# Side-chain replacements in a nanobody against an ABM domain-containing protein

Target, an ABM domain-containing protein from Actinomycetes: MLIFVNLFRVHGNPDDFERTFADTSAFMTKKDGYRRHRLVRVNGDEPRYLNIAEWADEGALRAAVADPLFEPHARALREHASSESLLCEVVQEYQA

Starting nanobody, numbered sequentially along the chain: QVQLQESGGGLVQAGGSLRLSCAASGITISDNKMAWYRQTPGKQRERIAIITYSGKKYYVDSVKGRFTISRDDAKNTMYLQMNSLIPEDTAVYYCNLTYGDNIFDRDFWGRGTQVTVSS

Structure prediction before any mutation:
């Protein structure tokens, strides 16, 4: 299982960013190996968001982003925000 | 090979103006988000102006109304017009281009140009 994390720092309108992200979500939820994701807003005045996504593996994520139809989504998100991306493995997991 | 080269820095009296240029080669600026940063010794580099794919412009409060970011796509060159300069604007100014490789952003930087504002 791959955990994919993005930090977005929005420099435009946060509502436009959220709508653009929703369009990207509609694309990604149909891709093979997609599991789930959350877009969360970081508490505070600064409009920062985290996308926390689960994929079957890194290969599945890389195949999804290699689809030419992803390119317009990537460009649209960059219009509203800068981002940092992290590919993570689970090293500890706990459940209540 | 992507290269960014700043020019137009120098010494200027308070209240004066400068125009910085950033010439890009190896990449088309109109397809990418570009920005100006500045840095004073001992501080983190601060992003002060952004121009997006669509030509939308964003500024930090400290430069709003005084600085204008622009680009000339035909010359593959970005500009920063700096008016009403104050000594606090003294810094090294860096050109930045953000290229997206789908899920990863890559930043390219110029070498910087010194702006010194004397009182």
């Amino acid at each position: 299982m791959l955990i994919f994390v993005n930090l977005f720092r929005v420099h435009g309108n946060p509502d436009d960013f959220e709508r653009t992200f929703a369009d990207t979500s509609a694309f990604m939820t149909k891709k093979d190996g997609y599991r789930r994701h959350r877009l969360v807003r970081v508490n505070g005045d600064e409009p920062r968001y985290l996308n926390i996504a689960e994929w079957a593996d890194e290969g599945a994520l890389r195949a999804a982003v290699a689809d030419p139809l992803f390119e317009p989504h990537a460009r649209a998100l960059r219009e509203h925000a800068s981002s940092e991306s992290l590919l993570c493995e689970v090293v500890q997991e706990y459940q209540a | 090979q992507v290269q960014l080269q700043e020019s137009g820095g120098g010494l200027v009296q308070a209240g004066g103006s400068l125009r910085l240029s950033c010439a890009a080669s190896g990449i088309t600026i109109s397809d990418n988000k570009m920005a100006w940063y500045r840095q004073t010794p001992g501080k983190q580099r601060e992003r002060i102006a952004i121009i997006t794919y669509s030509g939308k412009k964003y500024y930090v409060d400290s430069v709003k109304g005084r600085f204008t970011i622009s680009r000339d796509d035909a010359k593959n060159t970005m500009y920063l017009q700096m008016n009403s300069l104050i000594p606090e604007d003294t810094a090294v100014y860096y050109c930045n281009l953000t290229y997206g490789d789908n899920i990863f952003d890559r930043d390219f930087w110029g070498r910087g140009t010194q702006v010194t504002v004397s009182s």

All structures and effects on binding described here come from computational prediction, not laboratory measurement.

## I103V

Given I103V, the model expects diminished binding. In the starting design, I103 in the binder's CDR3 loop rests against the hydrophobic target residues F4, V65 and F70, while its backbone hydrogen-bonds to target S85. Valine is one carbon smaller and may fill this patch less well, although the candidate has no reliable bound structure to check.

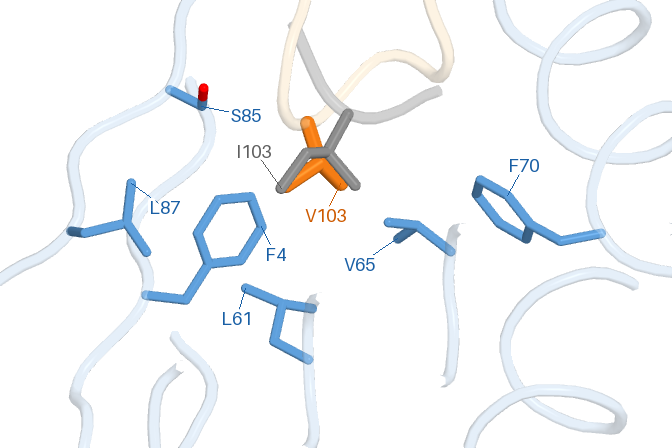
I103V, with the old side chain in gray, the new one in orange and target residues, including F4, V65 and F70, in blue. The close-ups each come from a single predicted structure, whose polar contacts are dashed; the text counts only contacts that most of the models share.

## T52K

Predicted affinity for the T52K variant drops sharply. T52, in CDR2, lies against target E79 and hydrogen-bonds to it. Lysine might seem a natural partner for glutamate, but the model cannot place this candidate with confidence. A long side chain probably does not fit where a short one already reaches its partner.

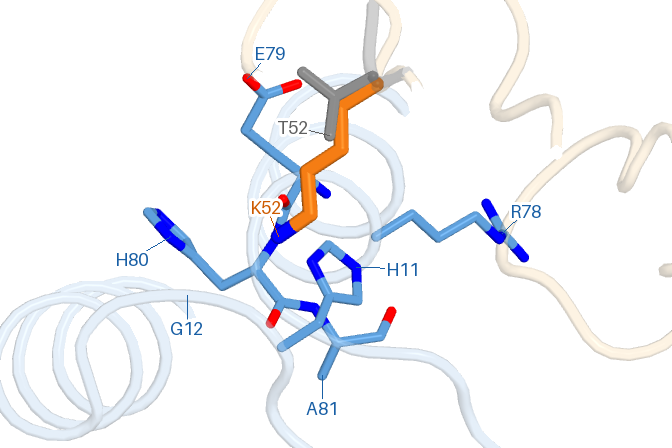
T52K, laid onto the earlier design's pose, near target H11, R78 and E79.

## I103Y

For I103Y, the model expects binding to fall. Tyrosine brings a rigid ring and a polar hydroxyl to the position where isoleucine meets target F4, V65 and F70. Its own contacts are uncertain, but losses with both a smaller and a larger residue suggest that this patch is selective about shape.

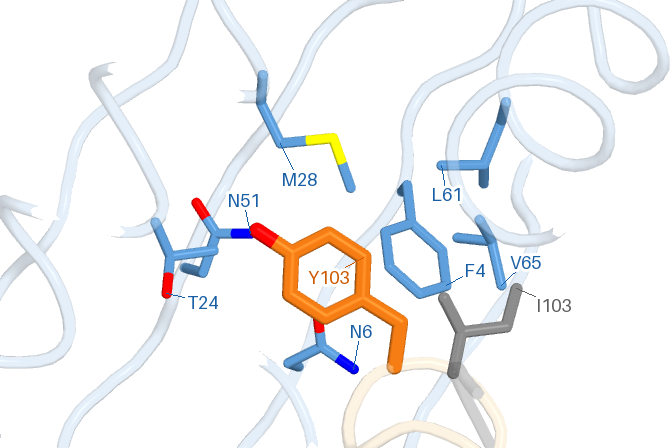
I103Y, shown with target residues including F4, M28, L61 and V65.

## S54A

With S54A, predicted binding deteriorates greatly relative to the best design so far. S54, in CDR2, hydrogen-bonds to target E79 through both its backbone and its side chain. Alanine lacks the hydroxyl, and no dependable binding arrangement emerges, which suggests that the side-chain bond matters.

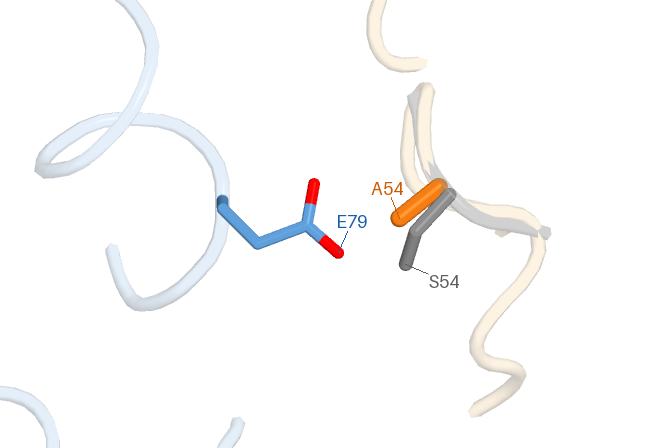
S54A, overlaid on the earlier design's pose, beside target E79.

## Y58T

The computed effect of Y58T on binding is strongly unfavorable. Y58, in CDR2, covers the target loop residues H11 and G12. Threonine is probably too short to replace that broad surface, though its placement is unresolved. The starting nanobody remains the best design so far.

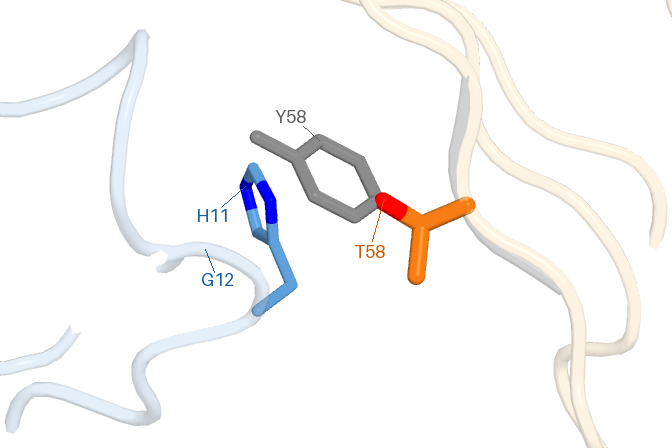
Y58T, superimposed on the earlier design's pose, with target H11 and G12.

## G100Q

Binding after G100Q is predicted to be stronger. Glycine at this CDR3 position only grazes target R78, whereas glutamine lies against A74 and R78 on the target helix and hydrogen-bonds to target E71. Binder residues K33, I103 and D105 also gain contacts with R78. The likely benefit is that a side chain now fills unused space beside the helix. G100Q is carried forward.

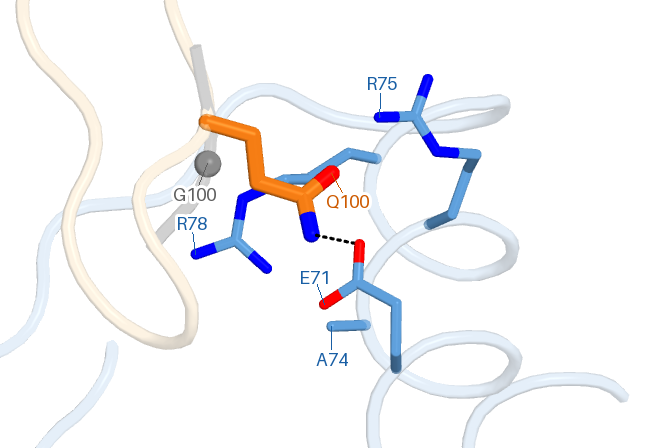
G100Q, with target E71, A74, R75 and R78.

## F104W

Given F104W, the model expects essentially unaltered binding. Either aromatic residue at this CDR3 position sits on the target strand residues S85 and L87, so the larger ring finds no new partner. Elsewhere, binder D105 gains a hydrogen bond to the backbone of target S83, and binder Q100 loses its bond to target E71. F104 is kept.

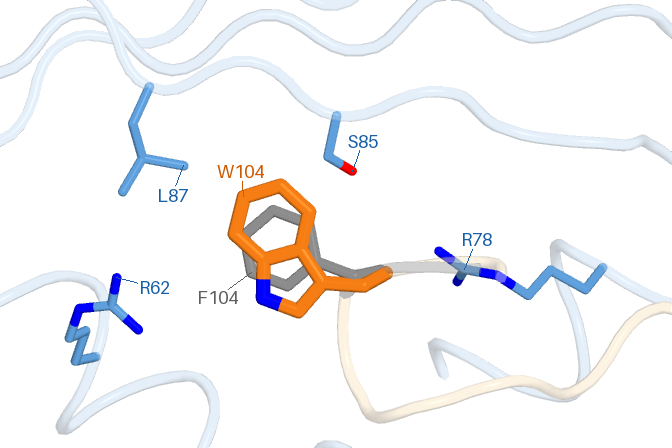
F104W, with target R62, R78, S85 and L87.

## Y58G+D105V

Predicted affinity for the Y58G+D105V variant goes down steeply. Glycine removes the ring that covers target H11 and G12, and valine removes the CDR3 charge that forms a salt bridge with target R78. The resulting complex is too uncertain to interpret. Either loss could matter, and this candidate cannot separate them.

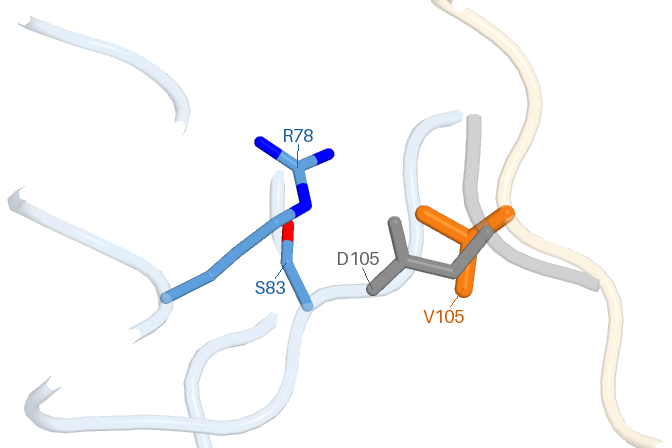
D105V, laid onto the earlier design's pose, with target R78 and S83.

## I103V in the G100Q background

For I103V, now with Q100 present, the model again expects binding to fall. Valine still touches target F4, V65 and F70 and keeps the backbone hydrogen bond to S85, but loses the one to R78. The neighboring binder residue N102 also loses its bond to the target V65 backbone and its contact with F70.

Binder Q100 trades its hydrogen bond to target E71 for one to R78, and binder R47 gains one to target S82. These apparently do not compensate for a loop that sits less snugly.

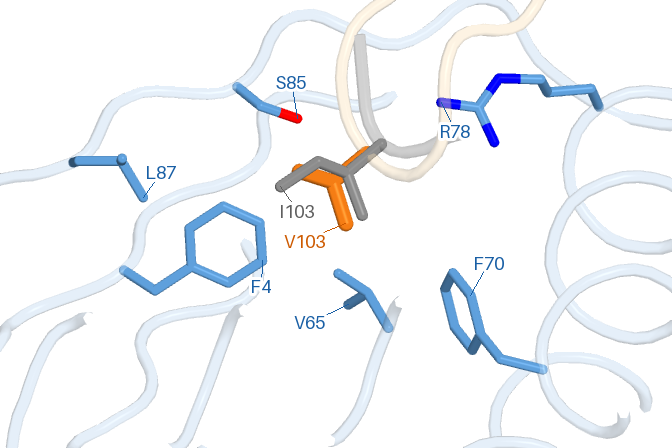
I103V, with target residues including F4, V65, F70, R78 and S85.

## Y53S

Relative to the best design so far, modelled binding deteriorates with Y53S. The CDR2 tyrosine lies across target R75 and R78, whose long side chains offer a good surface for a ring. Serine instead hydrogen-bonds to target E79. Binder R47 gains a bond to target S82, but binder K33 and I103 each lose a contact with R78, and Q100 loses its bond to target E71. Covering the arginines seems to be worth more than another bond to E79.

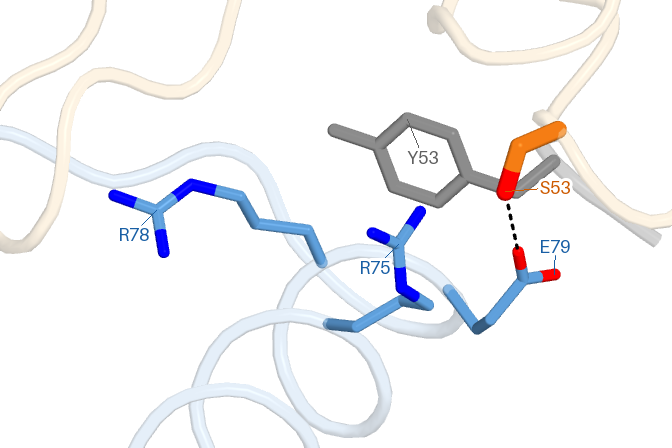
Y53S, with target R75, R78 and E79.

## D31E+D105G

The predicted effect of D31E+D105G is highly unfavorable. D31, in CDR1, makes only glancing contact with target R75, while binder D105 lies against target R78 and pairs with its charge. The candidate yields no trustworthy pose. Losing the salt bridge is a plausible cause, but D105 is never replaced alone, so its importance remains an inference.

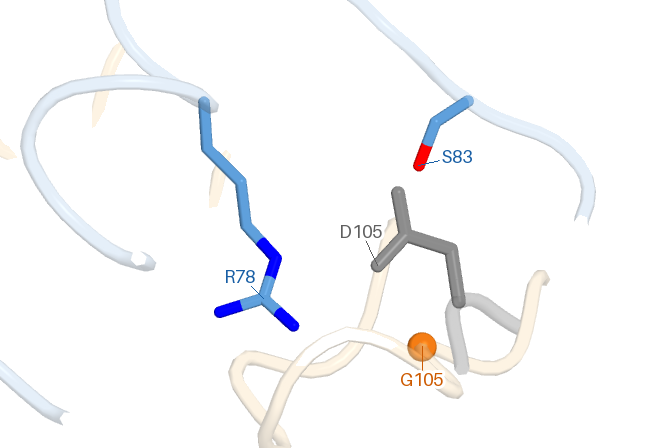
D105G, with target R78 and S83.

## I50M

Binding after I50M is expected to be weaker. Both side chains at this CDR2 position touch target H11, but with methionine, binder K33 loses its hydrogen bond to H11 and binder Q100 loses its bond to target E71. The longer, unbranched chain may disturb the arrangement around the histidine.

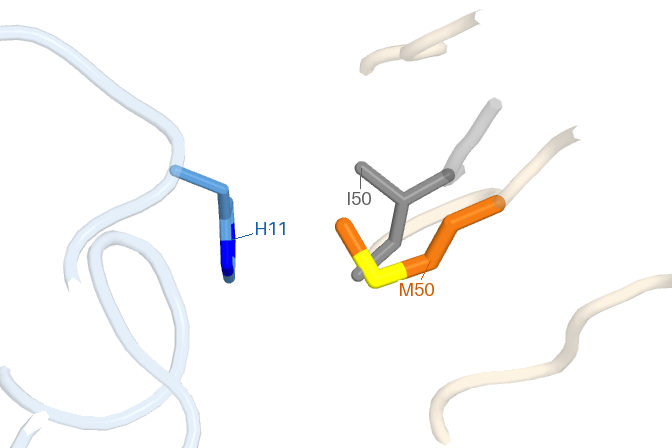
I50M, beside target H11.

## I50V

Given I50V, the model expects binding to stay about the same. Valine maintains the contact with target H11, and binder K33 keeps its hydrogen bonds, although it no longer packs against target R78. The shortening that is costly at binder position 103 thus appears tolerable here. I50 stays in the best design so far.

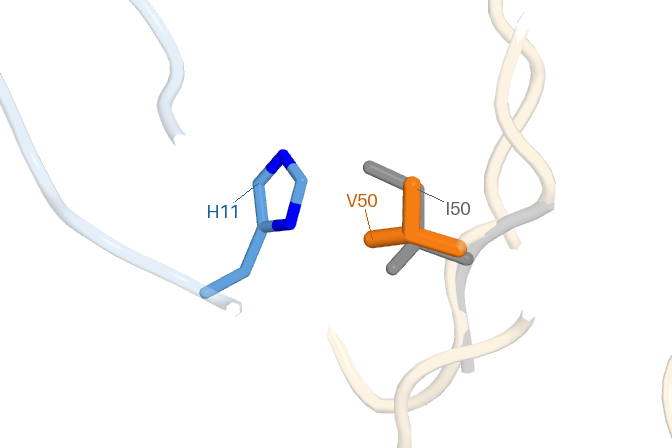
I50V, beside target H11.

## K33R

Predicted affinity for the K33R variant goes down. K33, in CDR1, hydrogen-bonds to target H11 and to the backbone of target R78 and A81, and also rests against R78. Arginine replaces all this with a contact to target S82, and binder Y53 loses touch with R78. Since the charge is unchanged, the site probably depends on the geometry of lysine's compact amino group.

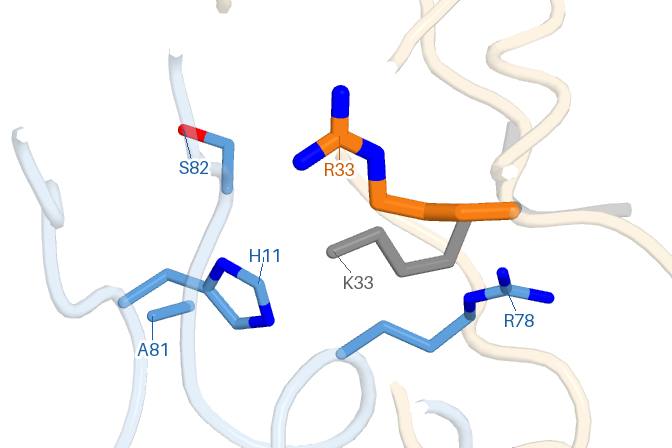
K33R, with target H11, R78, A81 and S82.

## I50L+S54T

For I50L+S54T, the model expects binding to rise. Leucine touches target H11, as isoleucine does. Threonine preserves serine's backbone and side-chain hydrogen bonds to target E79 and, with an extra methyl group, also packs against it. That added contact is a plausible explanation, but neither replacement is tested alone, so neither can take the credit. Both are carried forward alongside G100Q.

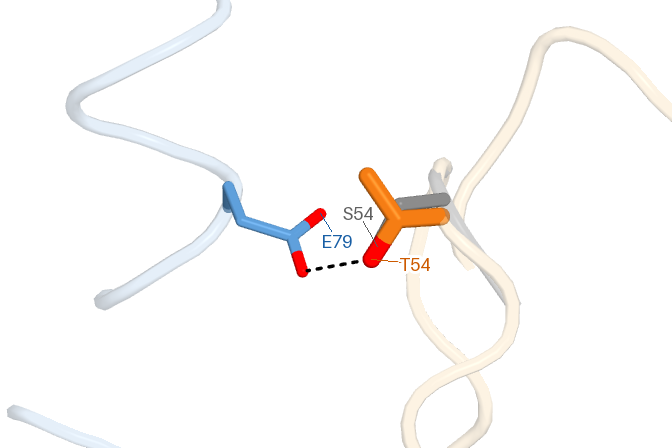
S54T, beside target E79.

## Q100L

With Q100L, predicted binding improves on the best design so far. In that design, Q100 contacts target A74 and R78 but no longer hydrogen-bonds to E71. Leucine keeps both contacts and adds target R75, while binder D105 shifts its packing from target R78 to S83 and retains the salt bridge. Alanine's methyl group and the arginines' hydrocarbon stems probably form a surface that rewards being covered, especially by a nonpolar side chain. Q100L is kept.

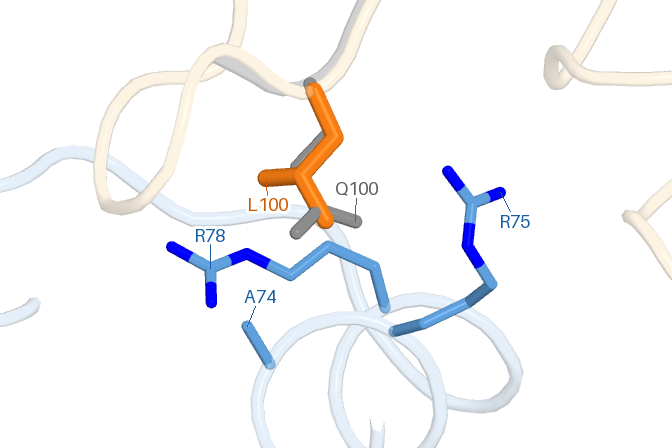
Q100L, with target A74, R75 and R78.

## I50L+S54T+G100L

The best design overall differs from the start by I50L+S54T+G100L. It is predicted to bind far better than the starting nanobody, and its interface is modelled with confidence.

Final sequence: QVQLQESGGGLVQAGGSLRLSCAASGITISDNKMAWYRQTPGKQRERIALITYTGKKYYVDSVKGRFTISRDDAKNTMYLQMNSLIPEDTAVYYCNLTYLDNIFDRDFWGRGTQVTVSS

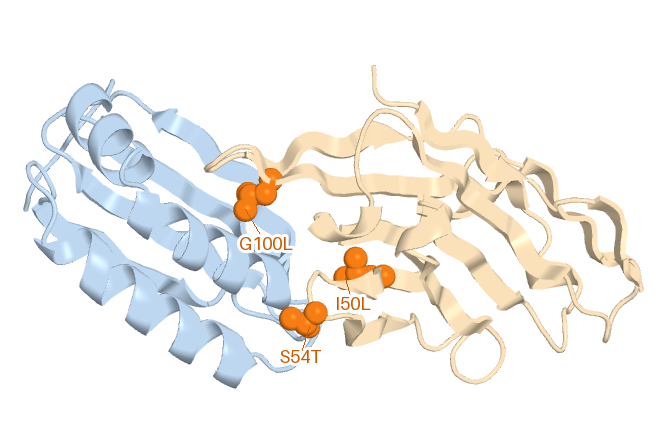
The whole final complex, with the target in pale blue, the binder in pale orange and the side chains that differ from the start as orange spheres.

## What this target wants from a binder

The predictions favor a binder that covers the target helix from A74 to E79. Leucine at binder position 100 and an aromatic ring at 53 lie over target R75 and R78, while aspartate at 105 answers the charge of R78. Target E79 is best served by short, hydroxyl-bearing side chains at binder positions 52 and 54.

Around target H11, the model prefers lysine at binder position 33, tyrosine at 58 and a branched aliphatic residue at 50. On the hydrophobic patch of target F4, V65 and F70, it favors isoleucine at binder position 103, with phenylalanine or tryptophan at 104 covering target S85 and L87.

The predictions argue against resizing binder I103, removing the rings at 53 or 58, dropping the hydroxyl at 54, or introducing lysine at 52, methionine at 50 or arginine at 33. With less certainty, they also discourage removing the charge at 105. Overall, they favor adding close packing along the target helix while preserving the hydrogen bonds around target H11 and E79.